The starting design is a helical minibinder of 73 residues, set against a cold shock domain-containing protein from Gordonia.

Target sequence, possibly a single domain: MPSTVGTVRVWHSEDGWGVLDSEATPGGAWAHFSEVVGDGFRSLTPGQEVEFEYEERAVDEYPYRANNIRGR

Starting binder: MREFKRYFLEAVERGDEEFALMFAGMIYHLYLRRKGKGREFYERMRSAEDPIEYVRELIRENPEEFARAIEEQ

Computed backbone of the complex, before any changes:
């Protein structure tokens, strides 16, 4: 599964999902908190730089789905 | 996202259990919030070592409640 570096566009902490942006994922990559690598309460912050694997699997209007998300 | 139920059902149909459980957890959380019981569930789910497995077991233990959560979505 290919990987890229991008940023968190939006993070809905109350629901545990958000959208990541990168040059490799035009339109956005949907991100669920369960894919955030780490222990404890898994969360991201808008503007945060992240590395993530992606696949072309649309969720809502977002053409990509993010996997194995790591904060930088 | 207003269509958690549709995405859940589509994931079940194509056999994508992990994706289905992601939406199931979100559906269950919204249901419990409407009943005033959401905080403890949400904190446990978000902090679990394996959140997807946590949701799987919760649904297995509470199938009728989950069915109501889907219906109310």

Nothing here is measured: every structure and every effect on binding is a prediction.

Binder helix 2 lays Phe19, Met22, Phe23 and Met26 across the surface around target Trp30 and His32. Helix 3 meets target Phe33 and Phe41 through Tyr42, Met45 and Arg46. In a binder loop, Asp16 forms salt bridges with target Arg57 and Arg65. Each round mutates the best design so far, the parent, and is compared with it.

## Round 1

The pair p.Met22Gln and p.Phe23Tyr is predicted to bind worse. In the parent, Met22 lies against target His32, Glu35 and Arg65, and Phe23 against Trp30. Both mutations add polarity to this helix face, which may be costly to bury, but the variant cannot be placed reliably.

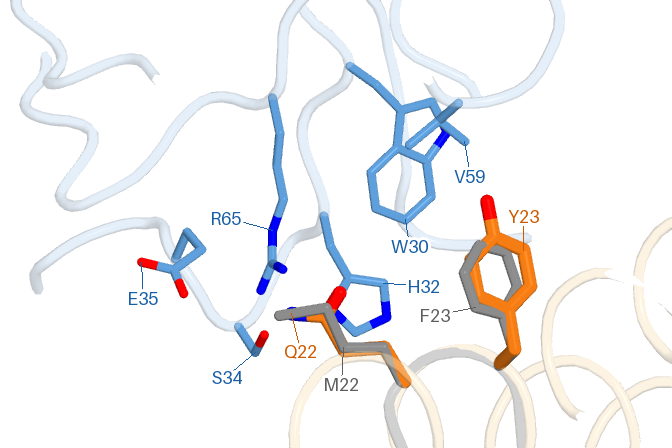
Binder p.Met22Gln and p.Phe23Tyr near target Trp30 and His32, with old side chains gray, new ones orange and target residues blue. Here and below, any dashes link polar atoms that lie close in one sampled model; only those that persist from model to model count as bonds in the text.

## Round 2

With p.Tyr7Phe, p.Glu18Ala and p.Met22Gly, predicted binding is greatly reduced. The new contacts are uncertain. Phenylalanine lacks the hydroxyl with which binder Tyr7 probably bonds to the target's Asp60 backbone, while glycine removes Met22's packing and may loosen helix 2. Any relief of repulsion between binder Glu18 and target Glu35 fails to compensate.

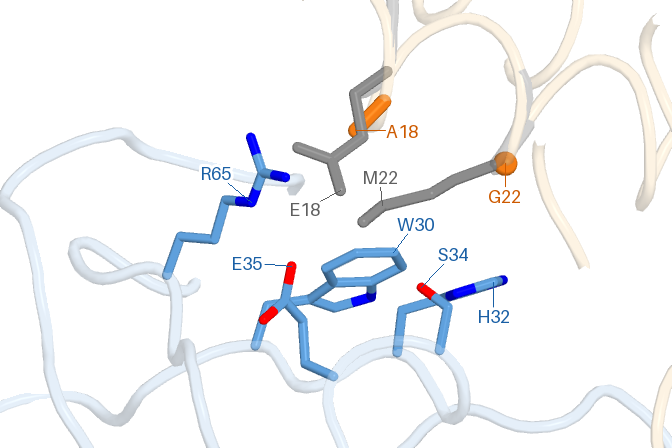
Binder p.Met22Gly and p.Glu18Ala beside target His32, Glu35 and Arg65.

## Round 3

Combining p.Asp16Gln, p.Tyr42Leu and p.Ile52His ranks far lower, with no dependable pose. Neutral glutamine cannot keep Asp16's salt bridges, and leucine probably loses Tyr42's hydrogen bonds to the backbone of target Ser13 and Glu14. In helix 4, histidine replaces an isoleucine resting on target Ser34. These effects cannot be separated.

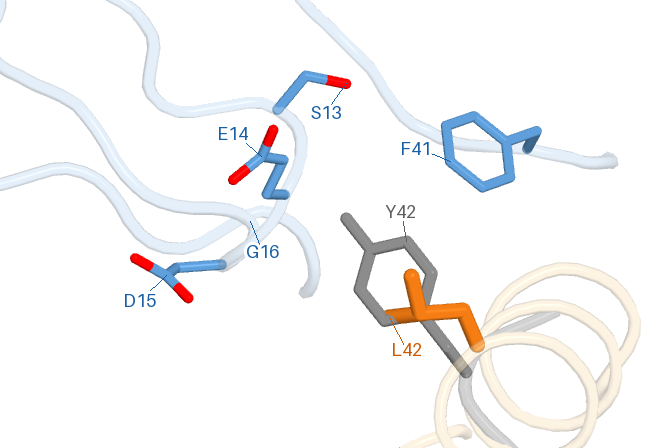
Binder p.Tyr42Leu with target Ser13, Glu14 and Phe41.

## Round 4

Together, p.Glu18Ala and p.Arg46Lys are predicted to weaken binding. The parent's Arg46 touches target Phe33 and Phe41 and hydrogen-bonds to the backbone of Ser13 and Arg42. Lysine keeps the charge but may not reproduce those bonds. Its placement is unresolved, and the alanine could also contribute.

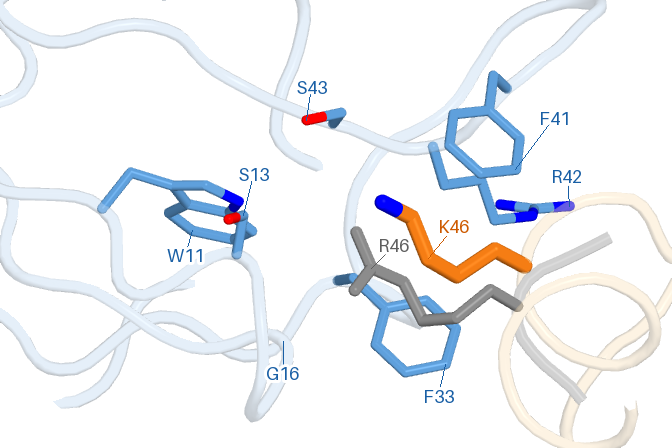
Binder p.Arg46Lys among target Ser13, Phe33, Phe41 and Arg42.

## Round 5

The variant carrying p.Met22Arg and p.Ile52Leu ranks lower. Arginine could pair with target Glu35, but also brings bulk and positive charge near Arg65. Leucine reshapes the side chain facing target Ser34. Without a trustworthy pose, either explanation is tentative.

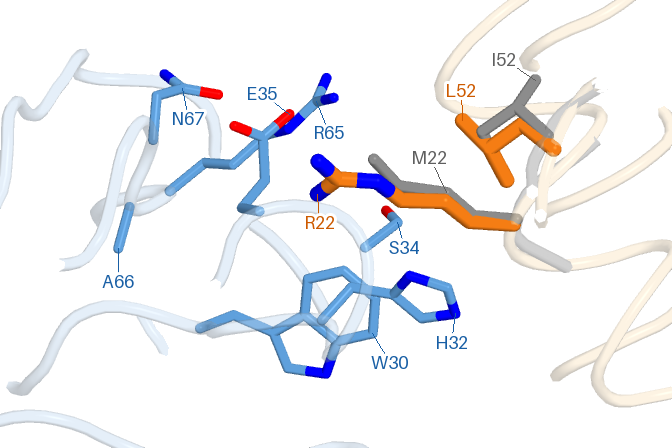
Binder p.Met22Arg and p.Ile52Leu near target Ser34, Glu35 and Arg65.

## Round 6

Introducing p.Leu30Phe and p.Ser47Asn is predicted to improve binding. On helix 3, Ser47 only grazes target Gly40 and Phe41, whereas Asn47 rests against Phe41 and hydrogen-bonds to its backbone. On helix 2, Leu30 brushes target Asp15, and Phe30 has no consistent target contact. The amide's longer reach is a plausible cause, though phenylalanine might help within the binder. Both mutations enter the new parent.

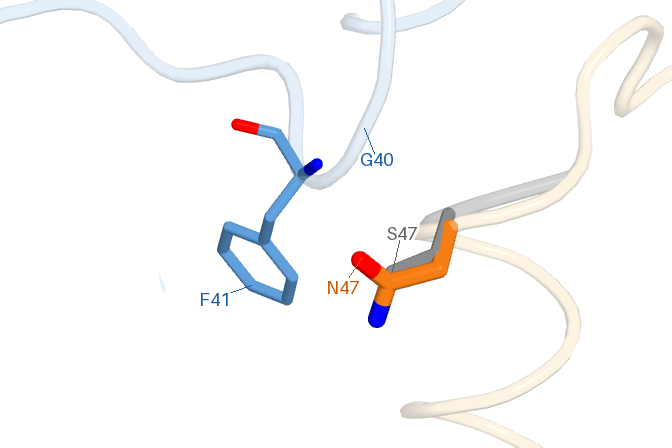
Binder p.Ser47Asn beside target Gly40 and Phe41.

## Round 7

Predicted binding is much reduced by p.Phe23Tyr with p.Met26Leu. The parent's Met26 spans target Trp17, Trp30 and His32. Branched leucine may fit these rings less well than flexible methionine, while tyrosine adds a hydroxyl where Phe23 meets target Trp30. The variant's own contacts are unclear.

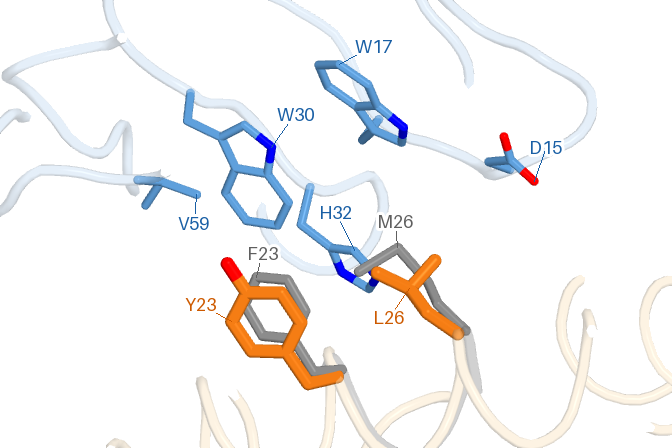
Binder p.Met26Leu and p.Phe23Tyr with target Trp17, Trp30 and His32.

## Round 8

The combination of p.Phe19Arg and p.Met22Gln is predicted to bind far worse. Binder Phe19 sits against target Trp30, Val59 and Arg65, so arginine would trade aromatic packing for a charge beside a like charge. Glutamine also alters the neighbouring contact with target Trp30, His32 and Glu35. No reliable arrangement emerges.

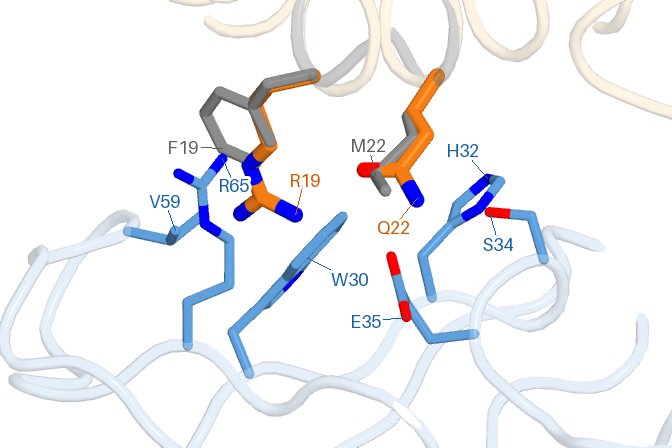
Binder p.Phe19Arg and p.Met22Gln near target Trp30, His32, Val59 and Arg65.

## Round 9

A design with p.Met26Arg, p.Arg33Gln and p.Arg46Ala ranks far lower, and its position is uncertain. Arg26 would put charge into the target's aromatic patch, and Ala46 is probably too short to cover target Phe33 and Phe41. Binder Arg33, on helix 2, only skims target Glu14 and Asp15, so it has less contact to lose.

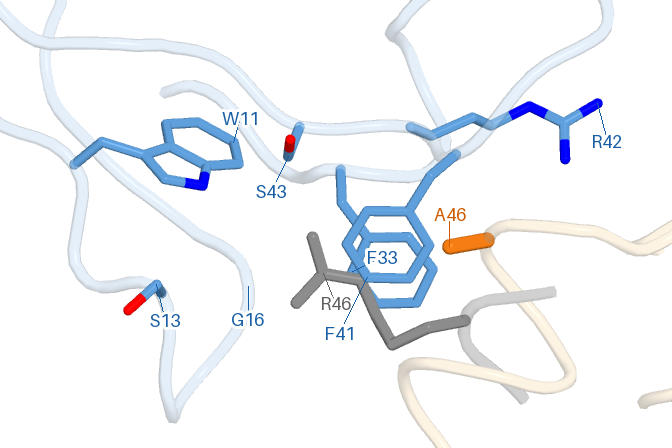
Binder p.Arg46Ala among target Phe33, Phe41 and Arg42.

## Round 10

Applying p.Phe19Arg, p.Met22Gln and p.Met26Leu is predicted to impair binding severely. All three parent residues touch target Trp30, so changing them together plausibly disrupts the hydrophobic centre of the interface. There is no dependable pose to confirm this.

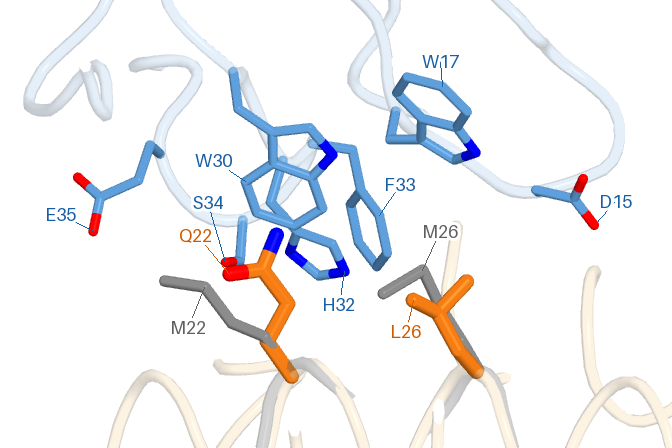
Binder p.Met26Leu and p.Met22Gln beside target Trp17, Trp30 and His32.

## Round 11

With p.Met22Gln, p.Arg46Val and p.Asn47Ser, predicted binding is greatly improved. Gln22 gives up methionine's packing against target Trp30 and Glu35 but stays on His32, adding a backbone hydrogen bond there and a hydrogen bond to Ser34. Val46 loses arginine's bond to target Ser13, yet still covers Phe33 and Phe41 and bonds backbone to backbone with Arg42. The restored Ser47 makes only glancing contact.

Elsewhere, binder Arg33 gains a bond to the target's Glu14 backbone, while Tyr42 loses its own and settles against target Gly16. Compact valine may let the binder seat in a way that suits glutamine, which would explain why earlier Gln22 variants rank lower, but no mutation is isolated. All three carry forward.

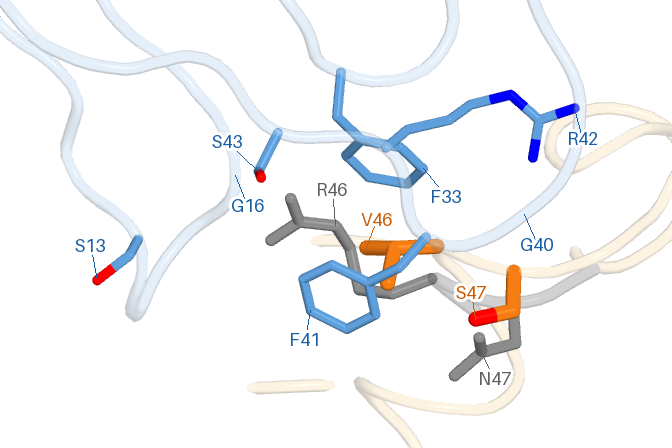
Binder p.Arg46Val and p.Asn47Ser with target Phe33, Phe41 and Arg42.

## Round 12

The set p.Phe19Arg, p.Phe23Tyr and p.Met26Leu ranks far below the new parent. The binder shifts: Arg19 forms a salt bridge with target Glu55, Tyr23 moves from Trp30 to Arg65, and Leu26 keeps Trp30 and His32 but loses Asp15 and Trp17. Binder Phe4 moves onto target Trp30 and Val59, and Tyr7 loses its bond to the Asp60 backbone. The new contacts apparently cannot replace the original aromatic packing.

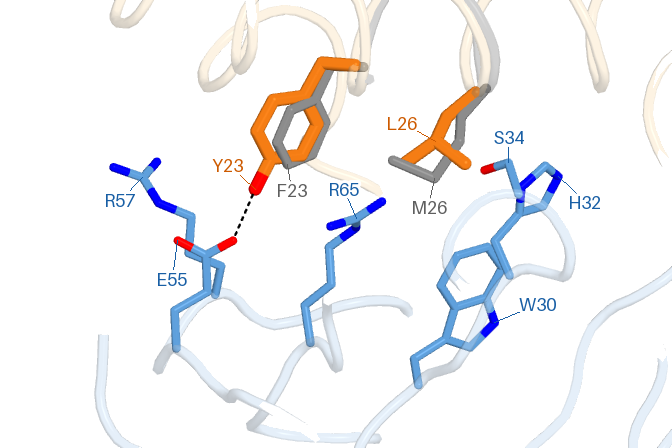
Binder p.Met26Leu and p.Phe23Tyr near target Trp30, His32 and Arg65.

## Round 13

Pairing p.Glu3Lys with p.Phe19Arg is predicted to weaken binding sharply. Glu3, in the binder's opening loop, has no lasting target contact, so losing Phe19's fit against target Trp30 and Val59 is the likelier cause. The variant's placement is unresolved.

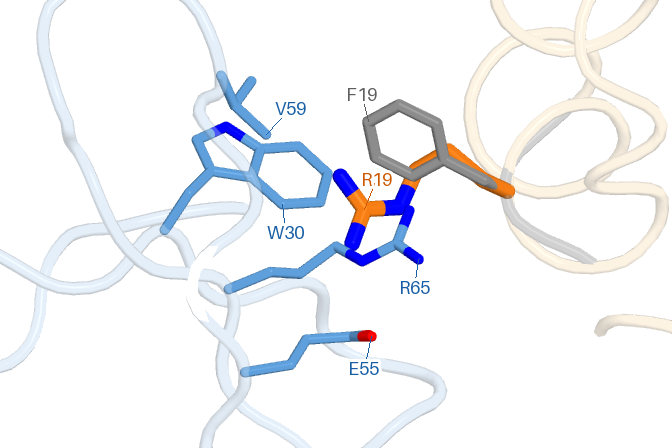
Binder p.Phe19Arg among target Trp30, Glu55, Val59 and Arg65.

## Round 14

The variant with p.Phe19Arg, p.Met26Leu and p.Ile70Leu is predicted to bind much worse. Ile70, in binder helix 5, does not consistently touch the target. Suspicion therefore falls on the two mutations facing target Trp30, although their new contacts cannot be established.

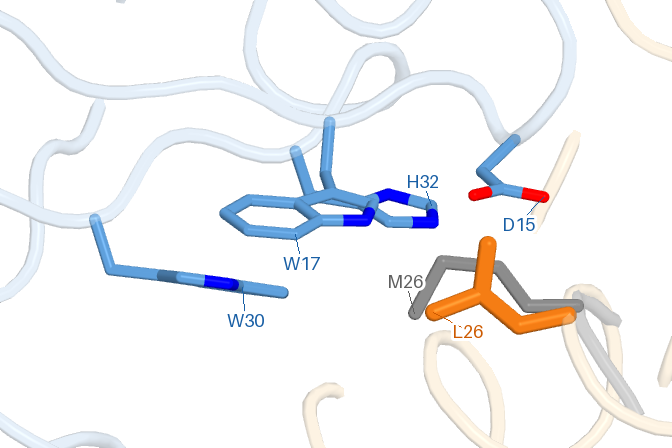
Binder p.Met26Leu with target Asp15, Trp17, Trp30 and His32.

## Round 15

Predicted binding is strongly reduced with p.Phe19Arg and p.Gly25Ala. Binder Gly25 has no stable target contact, and alanine usually favors a helix. Any such benefit to helix 2 seems outweighed by losing the Phe19 ring, though the pose is uncertain.

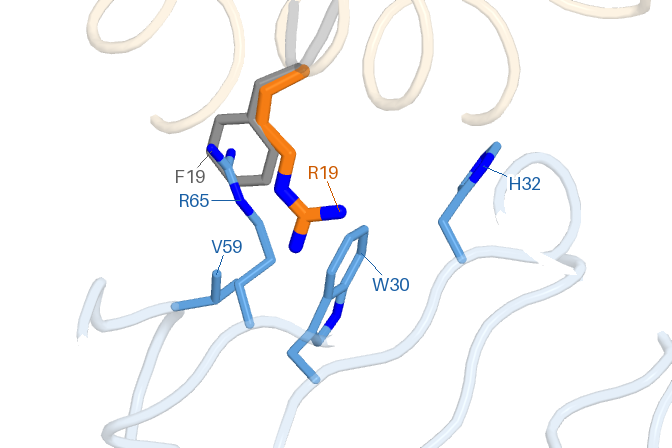
Binder p.Phe19Arg beside target Trp30, Val59 and Arg65.

## Round 16

Together, p.Arg14Glu, p.Phe23Tyr and p.Met26Leu rank far lower. On helix 1, glutamate could turn Arg14's repulsion of target Arg57 into attraction, but no reliable pose supports this. The other two mutations repeat round 7, again suggesting a poorer fit around target Trp30.

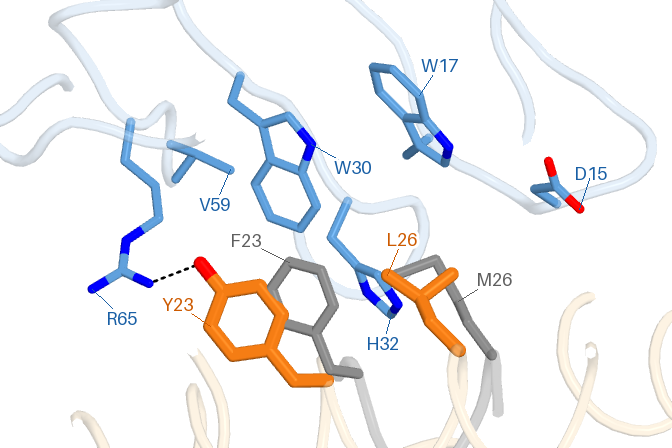
Binder p.Met26Leu and p.Phe23Tyr among target Trp17, Trp30 and His32.

## Round 17

Introducing p.Gln22Met, p.Met26Phe and p.Val46Arg is predicted to impair binding greatly. Two mutations undo changes from round 11, removing the amide near target Ser34 and the valine on Phe33 and Phe41. A rigid ring at binder position 26 may also crowd target Trp17 and Trp30, but the new contacts are unknown.

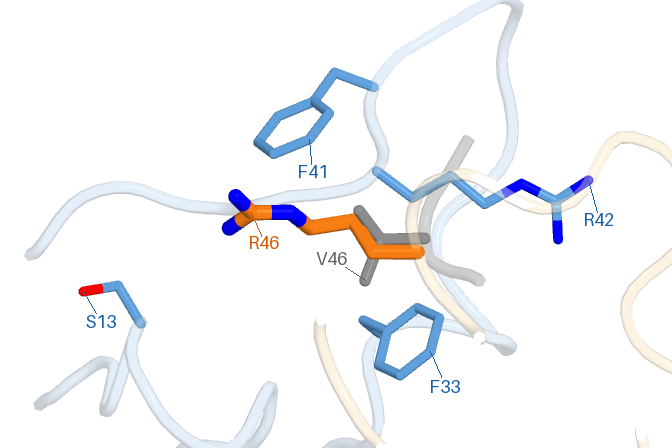
Binder p.Val46Arg with target Ser13, Phe33, Phe41 and Arg42.

## What the predictions favor

The best design comes from round 11 and ranks far above the start. It carries p.Met22Gln, p.Leu30Phe and p.Arg46Val, with position 47 back to serine, and its interface is predicted with confidence.

Final binder: MREFKRYFLEAVERGDEEFALQFAGMIYHFYLRRKGKGREFYERMVSAEDPIEYVRELIRENPEEFARAIEEQ

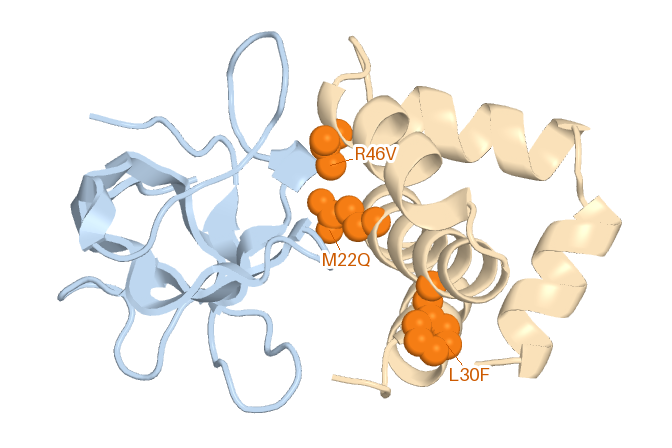
The final complex, with the target pale blue, the binder pale orange and side chains that differ from the start as orange spheres.

The predictions favor a hydrophobic helix face over target Trp30 and its neighbours, with phenylalanine at binder positions 19 and 23 and flexible methionine at 26. A second nonpolar group, binder Tyr42, Met45, Val46 and Pro51, covers target Phe33 and Phe41. Compact Val46 is favored in combination with Ser47 and with Gln22, which hydrogen-bonds to target Ser34. Around these patches, the best design keeps acidic Asp16 beside target Arg57 and Arg65, and tyrosines at 7 and 42 that bond to target backbone.

The predictions argue against arginine at binder position 19, the Tyr23 and Leu26 pair, and combinations that trim positions 22 or 46 to glycine or alanine. Because every round changes several residues, these preferences are firmer for combinations than for any single mutation.